# A nanobody at the surface of a plasmid stabilization protein

A tryptophan in a loop is the landmark of this site on a plasmid stabilization protein from Hyphomicrobiales. The surface also includes a helix that mixes acidic and hydrophobic side chains.

Target sequence: MAVAFSPAAVQDLEEIGDYIHTDNPIAAYHVIAELRVRCNRLVDMPRMGVPRPELWAGLRAFPFRRYVVFYTVEGEDVRIERILHGARDIETIFGKEDERPEG

Starting nanobody: QGQLVESGGGLVQPGGSLRLSCADAGSGFSLYILGWYRQAPGKERELVARILSGGLTRYADFVKGRFTISRDNAKSTLYLQMNSLKPEDTAMYYCAKLRLRPYGPDEEYWGQGTRVTVSA

A model of the two together, with the target as the first chain:
């Protein structure tokens, strides 16, 4: 089983690191390093996150500090799809647009 | 950087197939959530299918396995393979790309649409 990052998730990590680095360079390195370690735990516990089928069938999420990590499990492979700040209105922006047209 | 151009629409008989394409002349294609939407005359725009940066797909219930969304990040192109077309699939089809970010701002871009007509 392997953990891979989608192109969007790689960019999310970079943006999170850059954001924190502006005010606290030491904290930025620690947060990014810890986040990668937490994602790698999915190798052993791929279904530890909460299912989010209302957003996407097969999508799971787990919280980390002020962020939410979204991922999928396909067979034995784990893919990190996105890492977003928890204050974002994720269900409005992400899930409702995906389920049906708004009238 | 959000220029999307759809193509591949046309007139087709019921039961026929079409492949829609959406080329992105902008940058960062691989980072976007991509989608196909459609709008029939007098109706509201509705989602047809979406695909995440990592490839996970979702379809509207009316698709019922007839359509397949895919993306080719190397060619910056989104596709919709439409099989078993029905008259009720007649609509203007739009592609869209959406970029959510940890801290914003988000981006949302739409193409101009390609017409699909399904009739005898």
């Amino acid at each position: 089983m392997a953990v891979a990052f989608s192109p969007a998730a790689v960019q999310d990590l970079e943006e999170i690191g850059d954001y924190i680095h502006t005010d606290n360079p030491i904290a930025a390195y620690h947060v990014i390093a810890e986040l990668r370690v937490r994602c790698n735990r999915l190798v052993d516990m791929p279904r530890m996150g909460v299912p989010r089928p209302e957003l996407w069938a097969g999508l799971r999420a787990f919280p980390f500090r002020r962020y939410v990590v979204f991922y999928t499990v396909e067979g034995e492979d784990v893919r990190i799809e996105r890492i977003l700040h928890g204050a974002r209105d994720i269900e409005t922006i992400f899930g409702k647009e995906d389920e049906r047209p708004e009238g | 950087q959000g220029q999307l151009v759809e193509s591949g629409g046309g007139l087709v008989q019921p039961g026929g197939s079409l492949r829609l394409s959406c080329a992105d002349a902008g940058s960062g294609f691989s980072l976007y959530i991509l989608g196909w939407y459609r709008q029939a005359p007098g109706k509201e725009r509705e989602l047809v299918a979406r695909i995440l940066s990592g490839g996970l797909t979702r379809y509207a219930d009316f698709v019922k396995g007839r359509f397949t969304i895919s993306r080719d990040n190397a060619k910056s192109t989104l596709y919709l393979q439409m099989n078993s077309l029905k008259p009720e699939d007649t609509a203007m089809y739009y592609c869209a790309k959406l970029r959510l970010r940890p801290y914003g701002p988000d981006e949302e871009y739409w193409g101009q649409g390609t017409r699909v007509t399904v009739s005898a």

All structures and binding changes here are computed predictions, with no laboratory measurement behind them. Numbering is sequential along each chain and follows no antibody scheme.

Of the nanobody's three binding loops, CDR1 starts beside the target's Pro7 and Gln11, and CDR2 gathers around its Trp56. CDR3 spans the target from Glu15 and Tyr19 to Arg88 and Ile93. Each design is built on, and compared with, the current lead, which is initially the starting nanobody.

## Y103I

Replacing Tyr103 in CDR3 with isoleucine is predicted to diminish binding greatly. The tyrosine lies against the target's Ile16, Tyr19, Tyr67 and His85 and hydrogen-bonds to Tyr67. The variant cannot be placed reliably, perhaps because isoleucine has neither the ring's reach nor its hydroxyl.

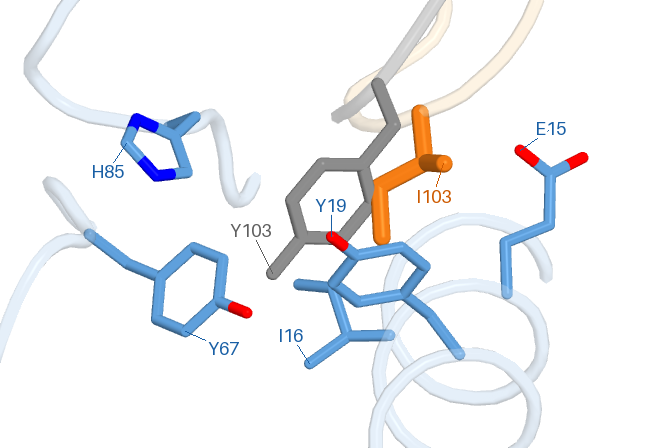
Y103I, with the old side chain in gray, the new one in orange, and target residues including Ile16, Tyr19, Tyr67 and His85 in blue. The close-ups each come from a single predicted structure, whose polar contacts are dashed; the text goes by what most predictions agree on, which may be fewer bonds.

## R101Y

With tyrosine in place of CDR3's Arg101, the design ranks worse. The arginine rests against the target's Glu15, while its backbone hydrogen-bonds to the target's Arg88. No dependable arrangement emerges for the variant. A flexible, positive side chain plausibly suits this acidic neighbor better than a rigid ring.

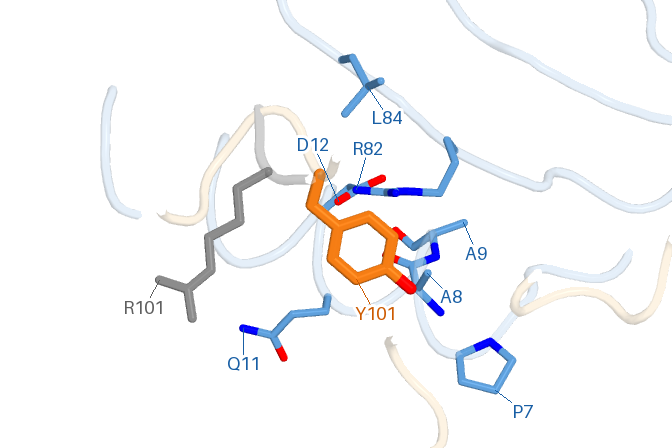
R101Y laid onto the earlier design's pose, with the target's Gln11, Asp12, Arg82 and Leu84.

## R50Q+L52M

Changing Arg50 to glutamine and Leu52 to methionine, both in CDR2, is predicted to boost binding. Gln50 still touches the target's Trp56 but gives up arginine's salt bridge to Glu97 and hydrogen bond to the Phe94 backbone. The binder's Arg58 now bonds to that backbone instead.

Met52 keeps leucine's contacts with the target's Trp56 and Phe94 and also reaches Glu81. Its flexible chain may fit the aromatic rings more easily, but neither change can be credited alone. Both are carried forward.

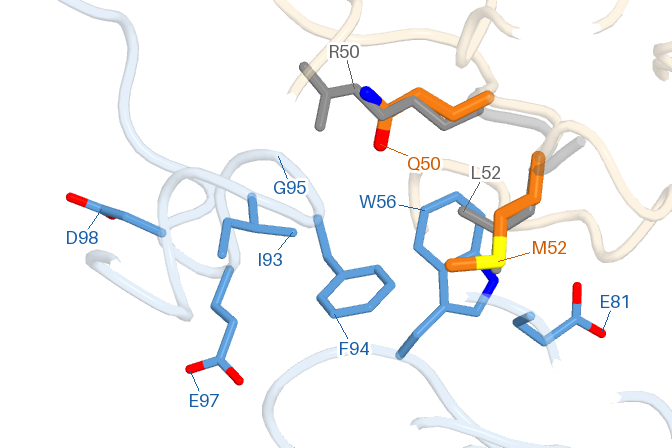
R50Q+L52M beside the target's Trp56, Glu81, Phe94 and Glu97.

## L56F+P102A

Phenylalanine for Leu56 in CDR2, together with alanine for Pro102 in CDR3, gives much lower predicted affinity. Phe56 retains leucine's contacts with the target's Trp56 and Thr72 and adds Gly58. Ala102 stays against the target's Asp12 and Ile16 but loses proline's packing with Glu15 and Leu84.

The backbones of binder residues 102 and 103 now hydrogen-bond to Glu15, which suggests that the loop shifts without proline's constraint. Either change could be responsible for the decline.

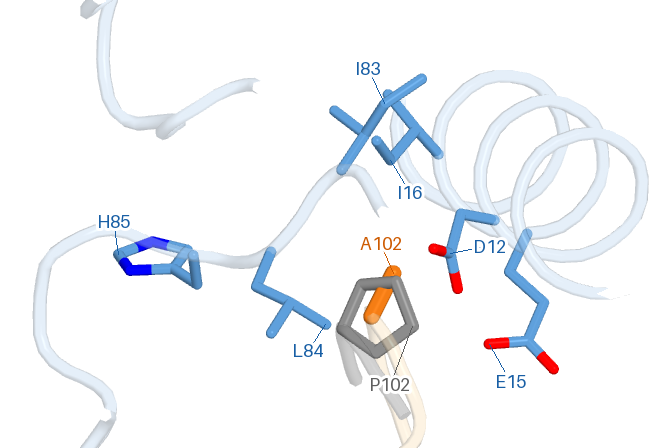
P102A among the target's Asp12, Glu15, Ile16 and Leu84.

## R58N

Shortening CDR2's Arg58 to asparagine has a strongly negative predicted effect. The arginine lies along the target's Trp56 and hydrogen-bonds to the backbone at Leu55 and Phe94. Asparagine is probably too short to bridge these segments, and the variant's placement is uncertain.

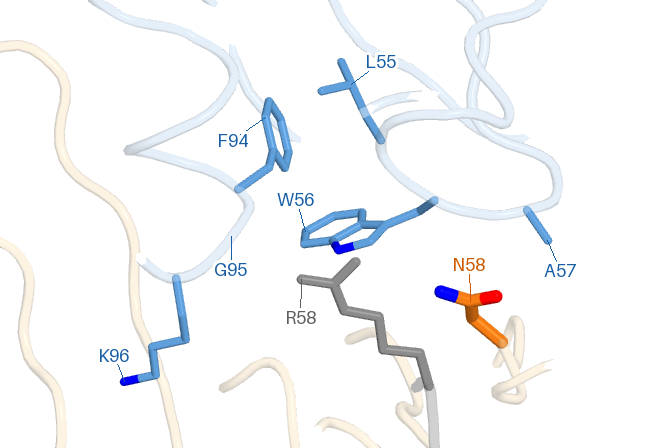
R58N with the target's Leu55, Trp56 and Phe94.

## L100F

The design with phenylalanine at CDR3's Leu100 is predicted to bind far worse. Leucine touches the target's Ile93, and its backbone hydrogen-bonds to the target's Arg82. The variant yields no trustworthy complex, so crowding by the larger ring is only a possible explanation.

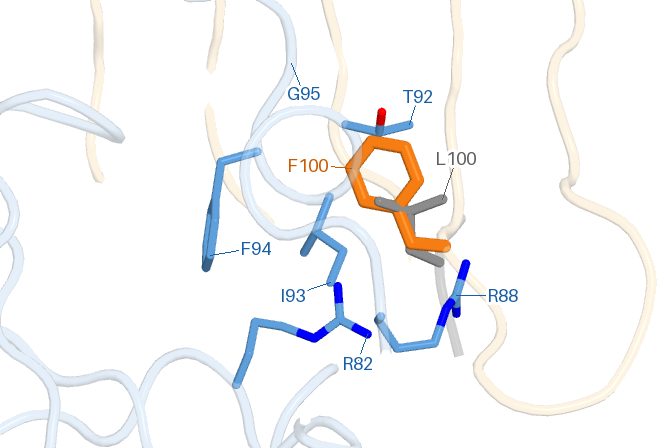
L100F overlaid on the earlier design's pose, near the target's Arg82, Ile93 and Phe94.

## P102L

Exchanging Pro102 in CDR3 for leucine ranks far worse. Proline nestles among the target's Asp12, Glu15, Ile16 and Leu84, whereas the leucine variant has no well-defined position. Both designs that remove this proline fare poorly, consistent with a need for its compact ring and restricted backbone.

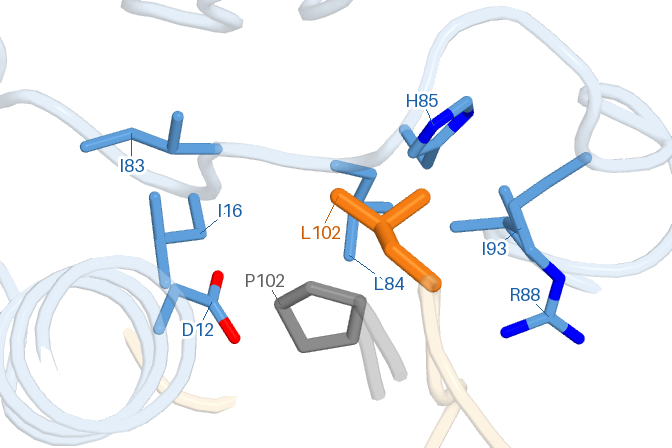
P102L superimposed on the earlier design's pose, with the target's Asp12, Ile16 and Leu84.

## L100T

Predicted affinity is higher when threonine replaces Leu100 in CDR3. Like leucine, it touches the target's Ile93 and makes a backbone hydrogen bond to Arg82, so the contacts do not explain the gain. Given the phenylalanine result, a smaller, more polar side chain may be easier to accommodate. L100T joins R50Q+L52M in the current lead.

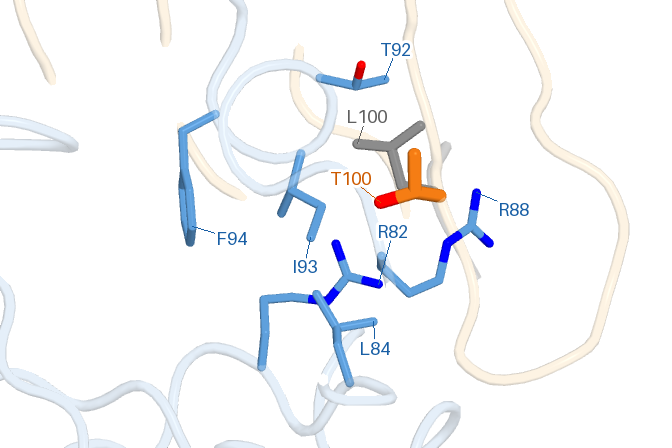
L100T beside the target's Arg82, Leu84 and Ile93.

## R58I

Isoleucine at Arg58 in CDR2 is predicted to diminish binding sharply. The variant cannot be positioned with confidence. Isoleucine could in principle cover part of the target's Trp56, but its side chain cannot hydrogen-bond to the Leu55 and Phe94 backbones. Taken with asparagine, it suggests that this position needs both length and hydrogen-bond donors.

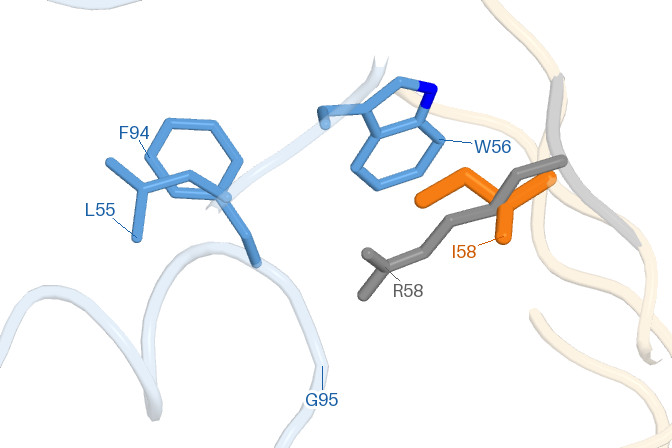
R58I laid onto the earlier design's pose, with the target's Leu55, Trp56, Phe94 and Gly95.

## D106Y

Turning CDR3's Asp106 into tyrosine gives a design that ranks far worse. Aspartate forms a salt bridge with the target's Arg88, which a neutral ring cannot reproduce. Lost charge pairing and added bulk are both plausible causes, although there is no reliable complex to inspect.

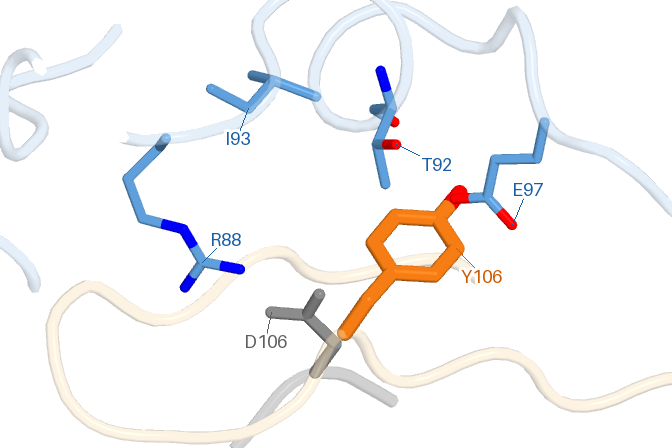
D106Y overlaid on the earlier design's pose, near the target's Arg88, Thr92 and Ile93.

## Y103V

The predicted effect of valine in place of CDR3's Tyr103 is negative. Valine keeps contact with the target's Tyr19 but loses Ile16, His85 and Tyr67, including the hydrogen bond. A short, branched side chain appears to leave much of this largely aromatic patch uncovered.

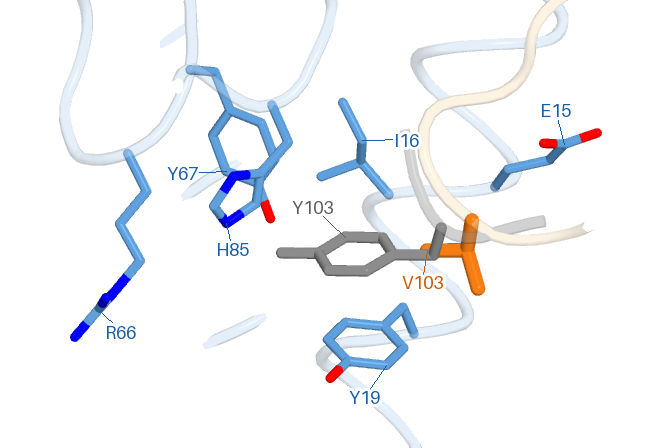
Y103V facing the target's Ile16, Tyr19, Tyr67 and His85.

## I33R

With arginine replacing Ile33 in CDR1, the nanobody is predicted to bind better. Isoleucine touches only the target's Phe94. Arginine keeps that contact, extends to Trp56 and hydrogen-bonds to the Ile93 backbone.

Its long chain and flat, charged tip seem well suited to aromatic rings beside an accessible backbone. Elsewhere, the binder's Pro102 loses contact with the target's Leu84. The current lead becomes I33R+R50Q+L52M+L100T.

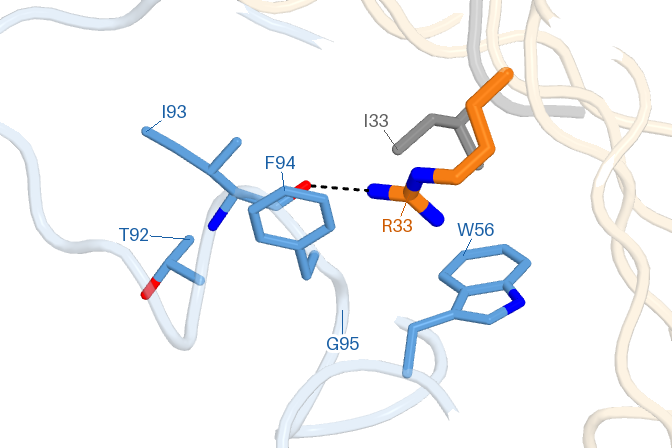
I33R next to the target's Trp56, Ile93 and Phe94.

## L31Q

Glutamine at CDR1's Leu31 lowers predicted affinity. Leucine leans on the target's Pro7 and Gln11, while glutamine touches and hydrogen-bonds to Gln11 but leaves Pro7. The binder's Arg99 also loses its salt bridge to the target's Glu15. The new polar bond may be poor compensation for nonpolar contact with the proline ring.

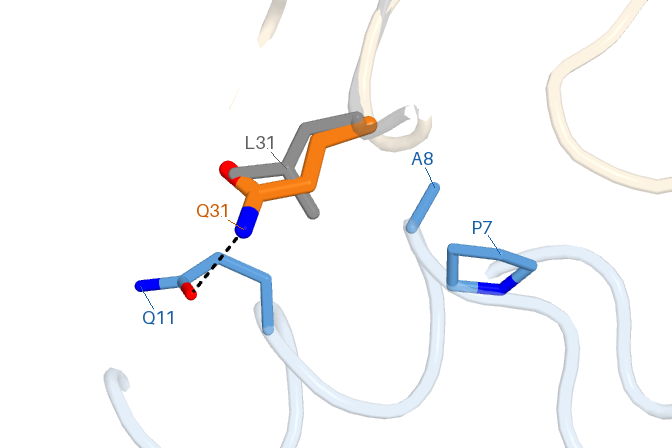
L31Q beside the target's Pro7, Ala8 and Gln11.

## Y103M

The design with methionine for Tyr103 in CDR3 ranks worse. Methionine reaches the target's Tyr19 and His85 but misses Ile16 and Tyr67. New hydrogen bonds link the binder's Arg58 to the target's Gly95 backbone, and the binder's Pro102 backbone to that of His85. These apparently do not make up for the ring and its hydroxyl.

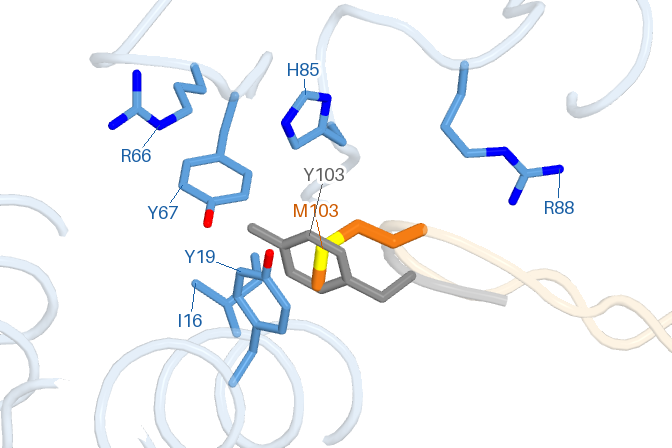
Y103M among the target's Ile16, Tyr19, Tyr67 and His85.

## G54Q

Changing Gly54 in CDR2 to glutamine is predicted to diminish binding greatly. Glycine's backbone hydrogen bond to the target's Arg79 gives way to contact with Arg79 and Glu81 and a hydrogen bond to Glu81. Meanwhile, the binder's Ser30 leaves the target's Pro7, and its Ser53 loses both packing and hydrogen bonding with Ala8. Making room for a side chain may push these loops off the helix.

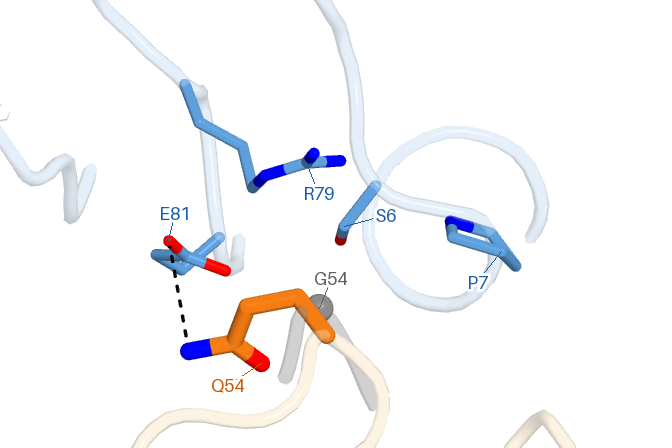
G54Q with the target's Ser6, Pro7, Arg79 and Glu81.

## R99L+R101K

Leucine for Arg99 and lysine for Arg101, both in CDR3, leave predicted affinity about the same. In the current lead, each arginine forms a salt bridge with the target's Glu15. Leu99 makes no persistent target contact, while Lys101 still touches Glu15 and keeps the backbone bond to Arg88.

The binder's Pro102 gains a backbone hydrogen bond with the target's His85. The salt bridges thus seem dispensable in this combination, though opposing effects could be cancelling. Neither change is carried forward.

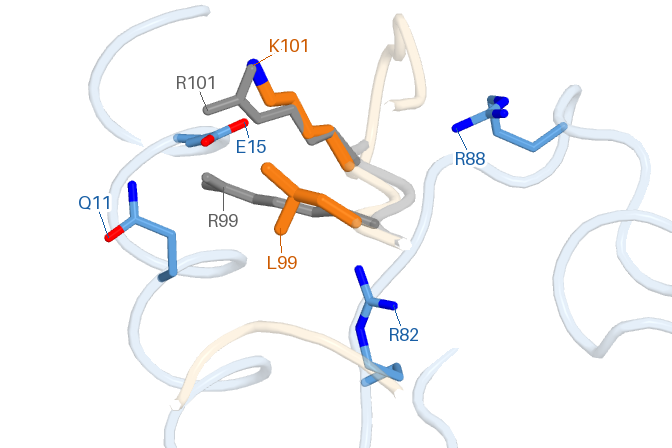
R99L+R101K near the target's Gln11, Glu15, Arg82 and Arg88.

## L56Y

Tyrosine at the binder's Leu56, in CDR2, has a negative predicted effect. Leucine here touches only the target's Trp56, and tyrosine adds Gly58 and Thr72. The binder's Arg58 also gains a bond to the target's Gly95 backbone, and its Pro102 regains Leu84. These added contacts do not explain the decline.

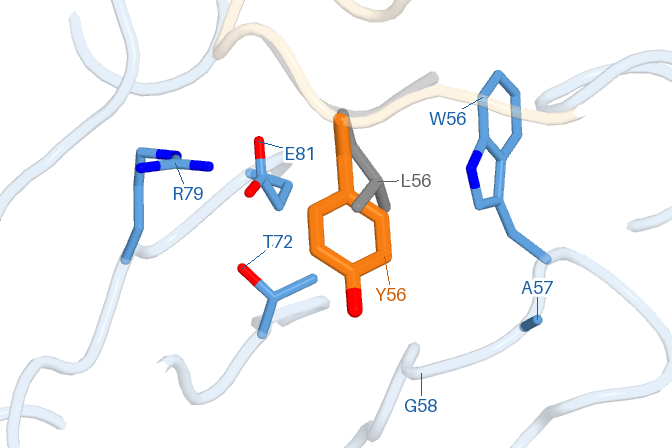
L56Y beside the target's Trp56, Gly58 and Thr72.

## Y103I revisited

Isoleucine for CDR3's Tyr103, now made in the current lead, again ranks far worse. This time the complex can be modelled, and isoleucine touches only the target's Tyr19, losing Ile16, Tyr67 and His85. Valine keeps the same contact, so the contacts leave isoleucine's larger penalty unexplained.

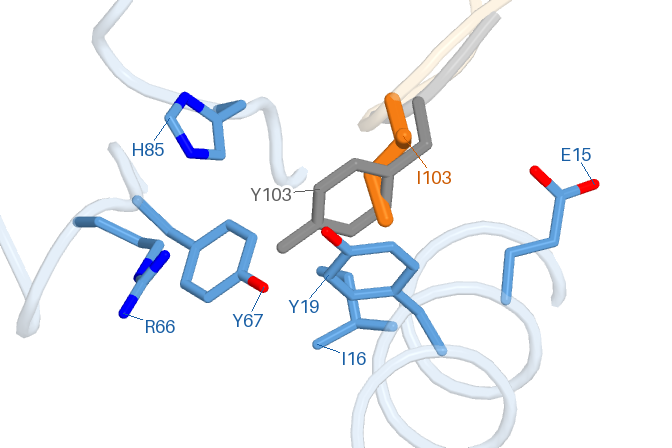
Y103I with the target's Ile16, Tyr19, Tyr67 and His85.

## I33R+R50Q+L52M+L100T

The best design overall carries these four changes and is predicted to bind far better than the starting nanobody, with a confidently modelled interface. In this complex, the side chain of the binder's Thr100 also hydrogen-bonds to the target's Arg82.

Final sequence: QGQLVESGGGLVQPGGSLRLSCADAGSGFSLYRLGWYRQAPGKERELVAQIMSGGLTRYADFVKGRFTISRDNAKSTLYLQMNSLKPEDTAMYYCAKLRTRPYGPDEEYWGQGTRVTVSA

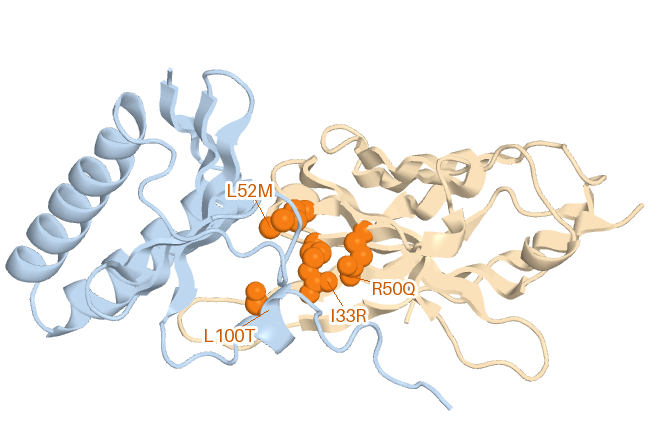
The whole final complex, with the target in pale blue, the binder in pale orange and the side chains of I33R+R50Q+L52M+L100T as orange spheres.

## What this target wants from a binder

Around the target's Trp56 and Phe94, the predictions favor long side chains that can lie against rings and donate hydrogen bonds to nearby backbone. The binder's Arg33 and Arg58 both do this, and Gln50 and Met52 are favored as a pair alongside them.

In CDR3, they favor Tyr103 for the patch formed by the target's Ile16, Tyr19, Tyr67 and His85. It is supported by a rigid Pro102, a small, polar Thr100 and an acidic Asp106 opposite the target's Arg88. Binder position 101 appears to suit a flexible, positive side chain, with lysine tolerated in combination with Leu99. Toward the target's Pro7 and Ala8, the preference is for a nonpolar Leu31, with glycine at binder position 54 apparently preserving the fit.

The predictions argue against aliphatic replacements for the binder's Tyr103, shorter residues at 58, aromatic rings at 56, 100, 101 or 106, leucine at 102 and glutamine at 31 or 54. Extra contacts alone are a poor guide, since several designs gain them and still rank worse.